# Interface substitutions in a minibinder against ferrous iron transport protein A

The starting design is a 94-residue minibinder that rests three helices and a short strand against its target, ferrous iron transport protein A from Actinomycetota. The structures and binding effects described here, however plausible, are computed rather than measured.

Target sequence: MHDAEKHGFDPHACETCSLACARKGDHLEIVSVDDGHARIQALRFGMAEGACVECITRIPAGPIVLMSGRQEIAVGRSLADRIQVRRTARR

Starting design: ESAAEQRARNAREQIKVLKRAGPKKYGKKYEKHLKILKYIAENPEDPIAAMRAALAEAGDDDDDDDDGDAAAKLRKIWDKIFGGGAQPVSPRSQ

Backbone model:
């Protein structure tokens, strides 16, 4: 498996969705981030492609709160819509 | 001015925005979001604890994914407090 490459198929990968679909308690892997400002913001807060985060809570129509490493990060819906994730079975 | 102080000031401002539009505009969403905003304004150092407390009273599984005018305005309200991007919300979580 190459470190930086995604093969485009993965038999046990869950359906990808935007980060805005995350629910409290979800463990998520960052699949892709839109180019530009969204990518810069994601990198600054440890949400690079391949990174794993946990959704701690969310506000309806409001931010998604993630745990990335030891840092809690509020992600607004505009950025969340530009980040694609998949749910993982991590424990 | 600290990020917590800015968050509290912004939350208080957005409470005024919500109240100006009134409960008719937001329907059932009005009370839930007003409660969350008040908790954050009163607990600016730990907004996650404020969110958890407010959502426990209002129901944290409320799936309001509609695209109505109220939801769009609520997204704008929350963007003024937390931004449309990413920001750290608890330095103590390190």
């Amino acid at each position: 498996m190459h470190d930086a490459e995604k093969h485009g198929f993965d038999p046990h990968a869950c359906e990808t969705c935007s980060l805005a679909c995350a629910r409290k308690g979800d463990h998520l892997e960052i699949v892709s981030v839109d180019d530009g400002h969204a990518r810069i913001q994601a990198l600054r807060f440890g949400m690079a492609e391949g990174a794993c985060v946990e959704c701690i809570t969310r506000i309806p129509a409001g931010p998604i709160v993630l745990m990335s490493g030891r840092q809690e990060i509020a992600v607004g819906r505009s950025l969340a819509d530009r980040i694609q994730v998949r749910r993982t079975a991590r424990r | 001015e600290s990020a917590a102080e800015q968050r509290a000031r912004n939350a208080r401002e957005q409470i005024k925005v919500l109240k100006r539009a009134g409960p008719k505009k937001y329907g059932k969403k009005y009370e839930k979001h007003l409660k969350i905003l008040k908790y954050i304004a009163e607990n600016p150092e730990d907004p996650i604890a404020a969110m958890r407390a407010a959502l426990a009273e209002a129901g944290d599984d409320d799936d309001d994914d509609d695209d109505g005018d109220a939801a769009a305005k609520l997204r704008k309200i929350w963007d003024k407090i937390f931004g449309g991007g990413a920001q750290p919300v608890s330095p103590r979580s390190q």

Binder helices 2, 3 and 4 surround the target segment from Thr57 to Val65, which turns at Pro60 and Ala61. Binder Ile36, Met51 and Trp78 converge on target Ile59, while binder Trp78 and Phe82 cover target Pro63. The binder's strand pairs with a target strand, its Gln87 and Val89 making main-chain hydrogen bonds with target Ala74 and Glu72. Each variant is made from, and compared with, the best design so far, called the parent.

## Helices 3 and 4 and the paired strand

Leu55Asp/Ala71Tyr alters two marginal contacts: binder Leu55 grazes target Thr57, Arg58 and Pro60, and binder Ala71 just reaches target Ala61. Predicted binding is essentially unchanged, and the parent is kept. Asp55 forms a salt bridge with target Lys24, while Tyr71 lies against target Ala61 and hydrogen-bonds to Arg77. These polar contacts may only repay the cost of displacing water.

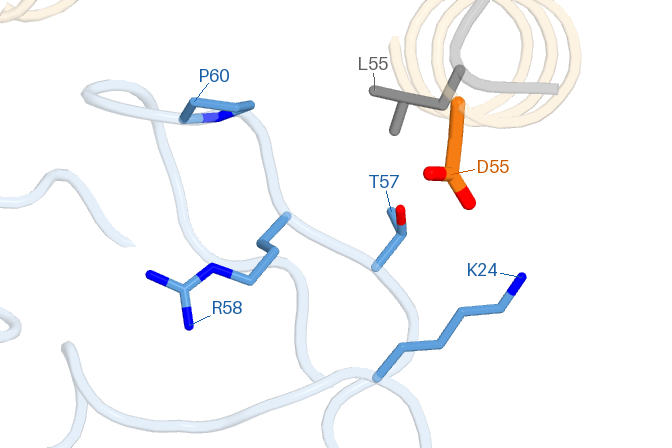
Leu55Asp, with the old side chain in gray, the new one in orange, and target Lys24, Thr57, Arg58 and Pro60 in blue. Only one of the repeated predictions is pictured each time, with dashes for its possible hydrogen bonds; the text counts only contacts that most of the models share.

In Met51Asp/Gly85Leu/Ser93Asn, the original methionine lies against target Thr57, Ile59 and Val65, the glycine shares a backbone hydrogen bond with target Gly76, and the serine has no lasting contact. The variant is predicted to impair binding severely and is discarded. No reliable bound arrangement emerges. Burying a charge at binder position 51 is a likely cause, although the loop may also need the flexibility of Gly85.

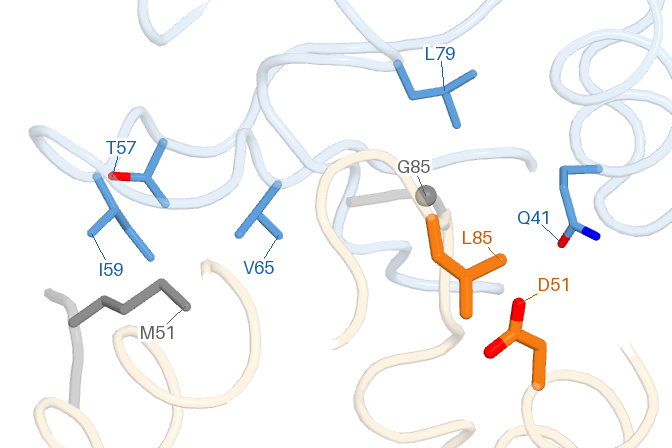
Gly85Leu and Met51Asp with target Gln41, Thr57, Ile59, Val65 and Leu79.

Leu55Phe/Phe82Val enlarges the leucine that skims target Thr57, Arg58 and Pro60, and shrinks the residue covering target Pro63 and Ala74. The pair is computed to be highly unfavorable, so the parent stands. The binder cannot be placed with confidence. Valine probably leaves part of the ring's nonpolar footprint bare, but crowding by Phe55 could also contribute.

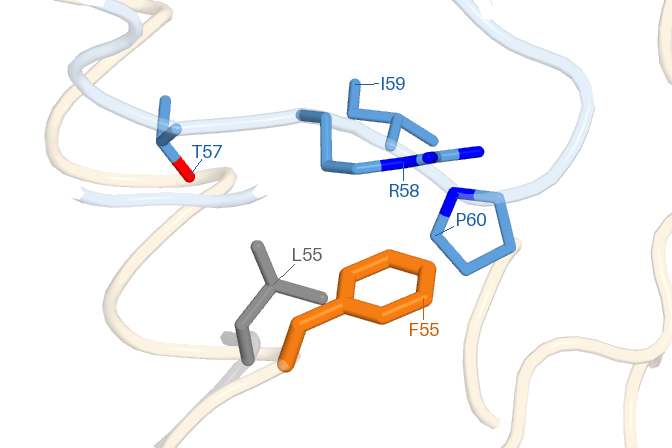
Leu55Phe superimposed on the parent's pose, with target Thr57, Arg58, Ile59 and Pro60.

Gln87Val/Pro88Ala/Pro91Ala changes the binder's strand and the loop after it. Gln87 pairs with target Ala74, Pro88 rests on target Phe45 and Gln71, and Pro91 has no persistent partner. The variant is predicted to improve binding and becomes the parent. Val87 and Ala88 keep the earlier contacts, and Ala91 adds a main-chain hydrogen bond with target Arg70. Binder Ile48 gains target Ile73 and Ala74, and binder Met51 shifts from target Val65 to Pro63, while binder Gly84 loses its bond to target Leu79 and binder Val89 its packing against target Glu72. Proline lacks an amide hydrogen and valine favors strands, so the set plausibly allows longer, more regular pairing.

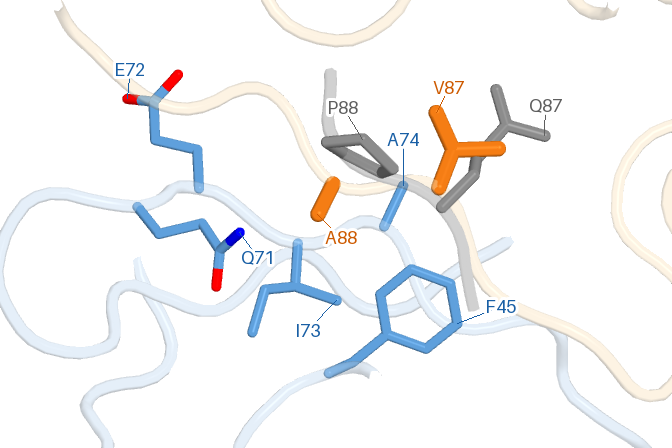
Pro88Ala and Gln87Val with target Phe45 and Gln71 through Ala74.

Asp61Leu/Ala88Glu replaces a loop aspartate that has no regular contact and the alanine lying on target Phe45 and Gln71. The computed effect is about neutral, and neither substitution is retained. Leu61 only brushes target Pro60, Glu88 keeps the alanine's partners, and binder Ala91 loses its bond with target Arg70. Position 88 apparently accommodates a longer, flexible side chain.

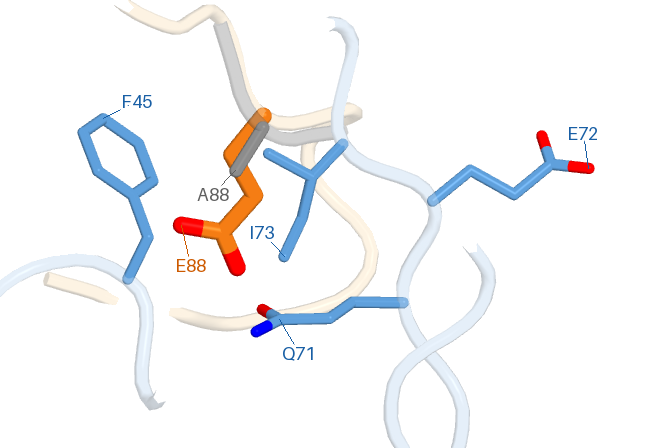
Ala88Glu with target Phe45, Gln71, Glu72 and Ile73.

Met51Asp/Leu74Phe exchanges the methionine now seated on target Ile59 and Pro63, along with a leucine in light contact with target Ala61. It is predicted to destabilize the complex greatly and is dropped. The model is too uncertain to assign new contacts. Both variants containing Asp51 fare alike despite different accompanying substitutions, which suggests that this nonpolar patch rejects a carboxylate.

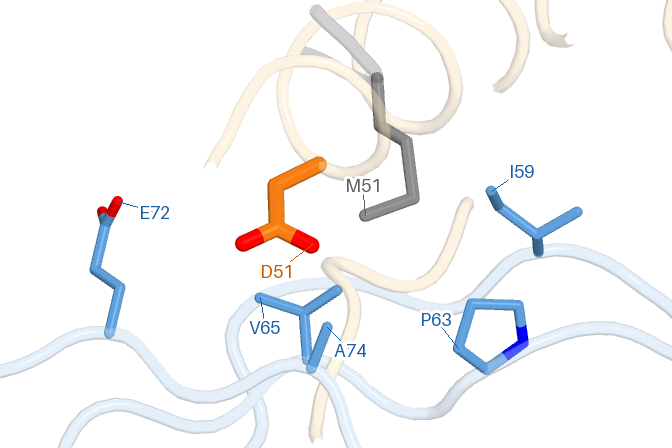
Met51Asp overlaid on the parent's pose, with target Ile59, Pro63, Val65, Glu72 and Ala74.

## Contacts around target Ile59, Phe45 and Pro63

In His33Asn/Ile36Ser/Ala91Pro, the original histidine lightly touches target Ile59 and Pro60, the isoleucine packs against target Ile59, and the alanine pairs with target Arg70. Predicted binding is reduced, and the parent remains. Asn33 hydrogen-bonds to the backbone of target Pro60, and binder Leu55 and Leu74 settle against target Ile59 and Ala61, respectively. However, Ser36 and Pro91 scarcely reach their partners. Lost nonpolar packing at position 36, the missing amide hydrogen at position 91, or both could account for the result.

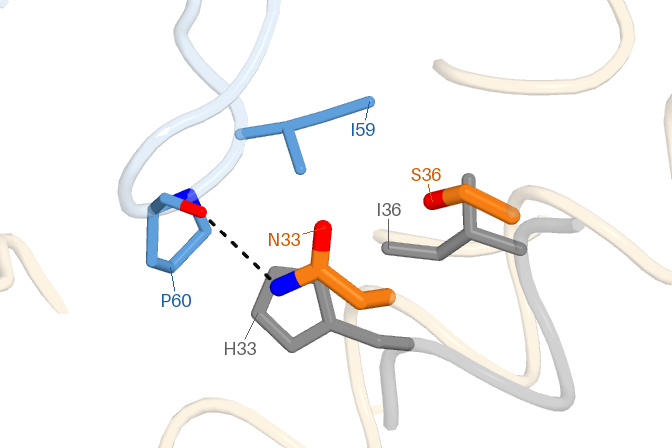
His33Asn and Ile36Ser with target Ile59 and Pro60.

Arg75Glu/Ala88Tyr reverses the charge of a binder arginine lying against the like-charged target Arg77, and enlarges the alanine on target Phe45 and Gln71. The combination is computed to be unfavorable and is not kept. Glu75 contacts target Ala61 instead of forming a salt bridge with Arg77. Tyr88 makes a backbone bond with target Ala74 in place of the earlier packing, and binder Gly85 and Ala91 lose their backbone bonds. The bulky ring may push the strand out of register, though the charge reversal could share responsibility.

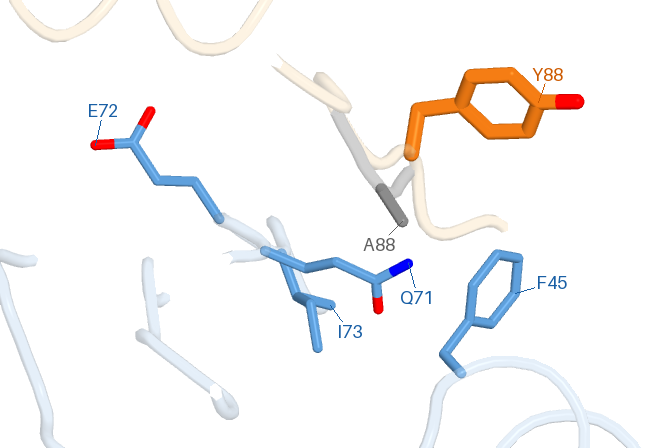
Ala88Tyr with target Phe45, Gln71, Glu72 and Ile73.

Ile36Met/Leu74Ile makes conservative changes to the binder residues that rest on target Ile59 and graze target Ala61, respectively. It is predicted to impair binding, leaving the parent in place. Met36 still meets target Ile59 and Ile74 packs against target Ala61, but binder Trp78 loses its contact with Ile59. The cluster around this target residue may depend on side-chain shape as well as hydrophobicity.

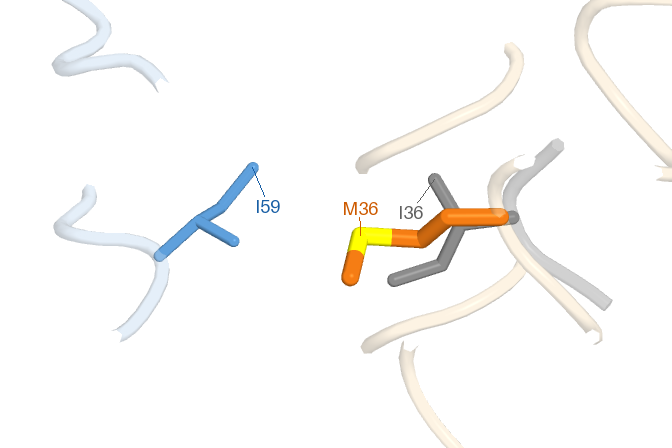
Ile36Met beside target Ile59.

Gly84Thr/Val87Ile affects two binder residues that bond through their backbones, the glycine to target His37 and the valine to target Ala74. Predicted binding stays about level, and the variant is set aside. Thr84 sits loosely by target Ser78, Leu79 and Arg82, and Ile87 by target Phe45, Ile73 and Ala74. The contacts do not explain why giving up those hydrogen bonds costs so little.

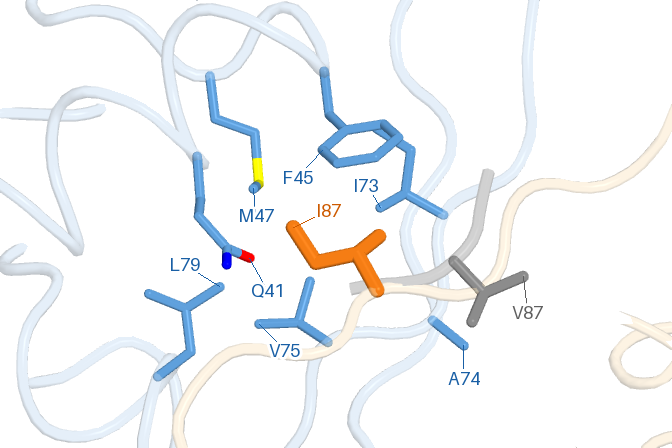
Val87Ile amid target residues including Phe45, Ile73, Ala74 and Val75.

Asp62Val/Phe82Pro replaces a loop aspartate without a stable partner and the phenylalanine on target Pro63 and Ala74. Predicted binding is sharply reduced, and the parent is retained. No dependable model of the complex is obtained. Proline removes the aromatic surface and may distort the end of helix 4. Together with the variant containing Phe82Val, this points to binder Phe82 as an anchor, although neither isolates it.

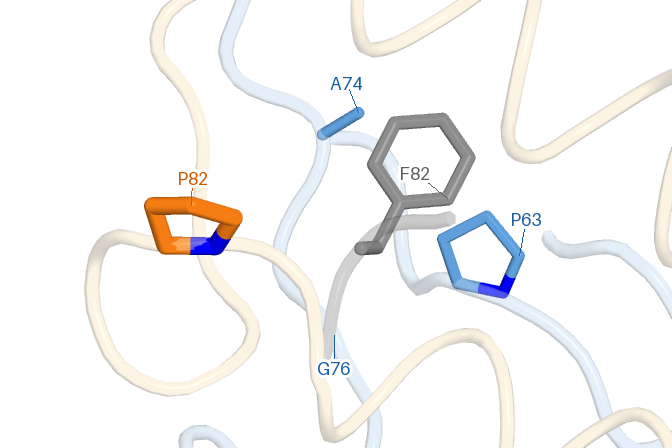
Phe82Pro placed on the parent's pose, with target Pro63, Ala74 and Gly76.

## The acidic loop and neighboring helices

In Asp64Glu/Leu74Ile/Val89Gly, the original aspartate and leucine make glancing contact with target Pro60 and Ala61, respectively, and the valine pairs with target Glu72. The variant is computed to be roughly neutral and is not adopted. Glu64 forms a salt bridge with target Arg23, Ile74 packs against target Ala61, and binder Asp65 engages target Arg77 and the Ala61 backbone. Gly89 preserves its pairing, but binder Ala91 loses its bond with target Arg70. Gains in the loop may be offset by a more flexible strand.

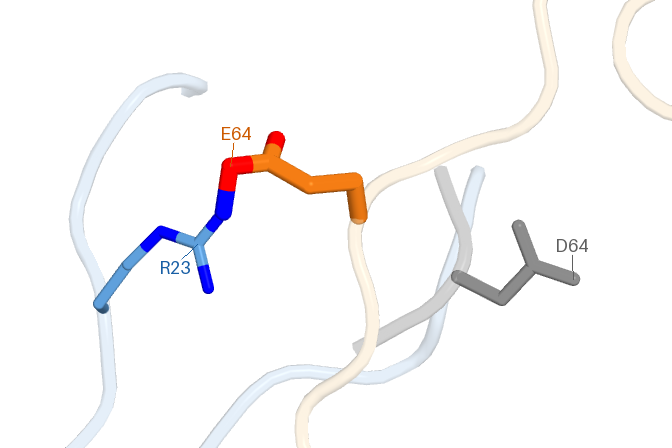
Asp64Glu with target Arg23, the parent binder superimposed on the variant's pose.

Asp63Glu/Leu74Met lengthens two binder side chains that only just reach target Arg23 and Ala61, respectively. It is predicted to stabilize the complex and is carried forward as the parent. The backbone of Glu63 hydrogen-bonds to target Arg58, and Met74 lies against target Ala61. Binder Lys29 and His33 also close onto target Pro60, and binder Leu55 onto target Ile59. A snugger fit around the target's turn probably underlies the gain, which cannot be assigned to either substitution alone.

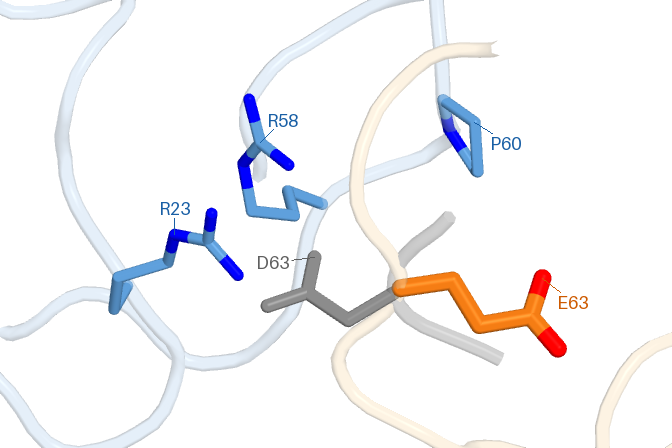
Asp63Glu with target Arg23, Arg58 and Pro60.

His33Asn/Ser90Pro replaces a histidine that now both rests on target Pro60 and bonds to its backbone, and a serine that skims target Arg70 and Gln71. Predicted binding is improved, making this variant the parent. Asn33 keeps the hydrogen bond, and Pro90 lightly touches target Arg70, Gln71 and Glu72. Binder Asp79 gains a hydrogen bond to target Ser78, while binder Ile48 loses target Val65. Proline may stiffen the strand at a position whose amide is not needed for pairing. Asn33 appears at least tolerable, so the earlier loss with His33Asn/Ile36Ser/Ala91Pro more likely arises from the other two substitutions.

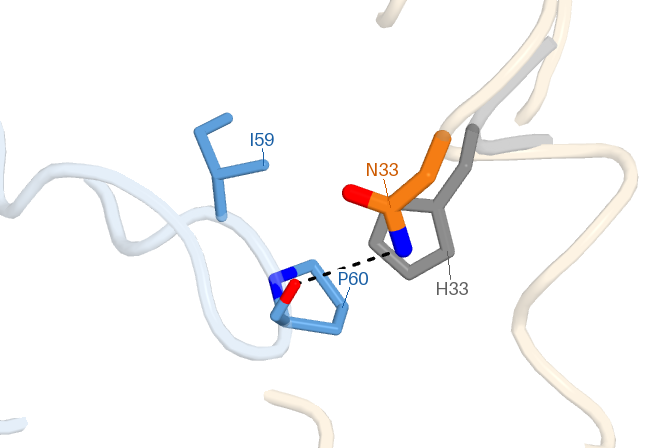
His33Asn with target Ile59 and Pro60.

Ile36Ser/Asp64Glu/Lys80Gln changes the isoleucine on target Ile59, an aspartate now salt-bridged to target Arg23, and a lysine with no consistent contact. The set is computed to be unfavorable and is discarded. Ser36 and Glu64 keep only faint contact with those partners. Binder Arg75 loses target Arg77 and Asp81, and binder Trp78 loses target Ala61. New contacts from binder Leu55 to target Thr57 and from binder Asp62 to the target Lys24 backbone apparently do not compensate.

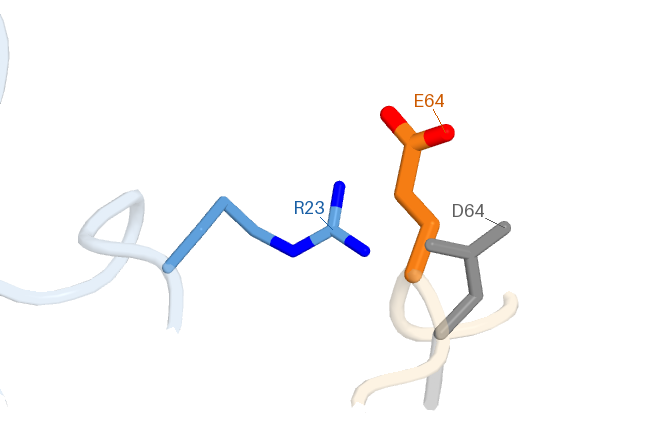
Asp64Glu beside target Arg23.

Ile36Ser/Asp64Glu alters the same contacts with target Ile59 and Arg23 while leaving binder Lys80 intact. It is predicted to destabilize the complex and is not kept, so the loss does not require Lys80Gln. Neither new residue holds a steady contact, and hydrogen bonds from binder Asp60 to target Thr57 and from binder Asp79 to target Ser78 disappear. Every variant replacing Ile36 has reduced predicted binding, which implicates the serine. Glu64 appears earlier in a neutral variant, but here it replaces an established salt bridge and may add to the cost.

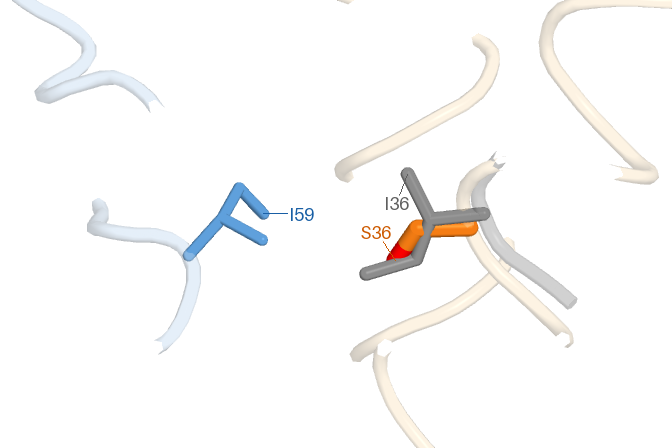
Ile36Ser beside target Ile59.

## The interface as a whole

The best design combines Gln87Val/Pro88Ala/Pro91Ala, Asp63Glu/Leu74Met and His33Asn/Ser90Pro. Its predicted binding is greatly improved over the start, and its interface is modelled with confidence.

Final design: ESAAEQRARNAREQIKVLKRAGPKKYGKKYEKNLKILKYIAENPEDPIAAMRAALAEAGDDDEDDDDGDAAAKMRKIWDKIFGGGAVAVPARSQ

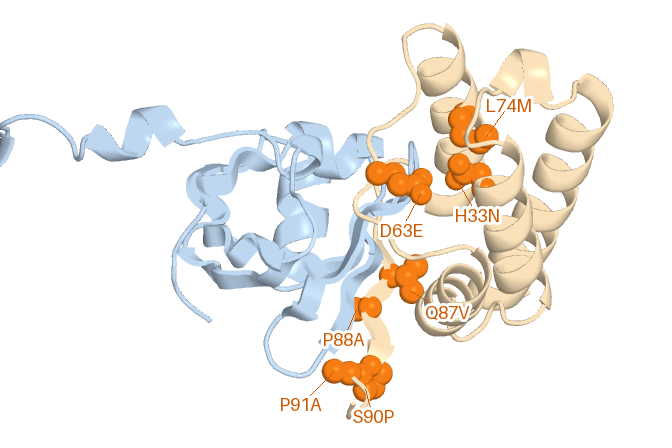
The final complex, with the target in pale blue, the binder in pale orange, and side chains that differ from the start as orange spheres.

The predictions favor a closely fitted nonpolar surface around target Ile59, Ala61 and Pro63. On the binder, this means a branched isoleucine at 36, methionines at 51 and 74, and aromatic rings at 78 and 82, supported by Ile48 and Leu55 and by a hydrogen-bond donor at 33.

They also favor backbone pairing from binder Gly85, Val87, Val89 and Ala91 to target Gly76, Ala74, Glu72 and Arg70, with small residues at binder positions 86 and 88 lying against target Phe45. At the rim, binder Asp60, Asp62, Asp64 and Asp65 complement target Arg23, Lys24, Arg58 and Arg77, although the variants that introduce a salt-bridging side chain bring no clear predicted gain.

The binder changes to avoid, each inferred from combined substitutions, are a carboxylate at 51, loss of the ring at 82 and replacement of Ile36. Less certainly, the predictions disfavor tyrosine at 88 together with charge reversal at 75. Proline is accommodated at 90 but is best avoided at 91, where the backbone can extend the pairing with the target.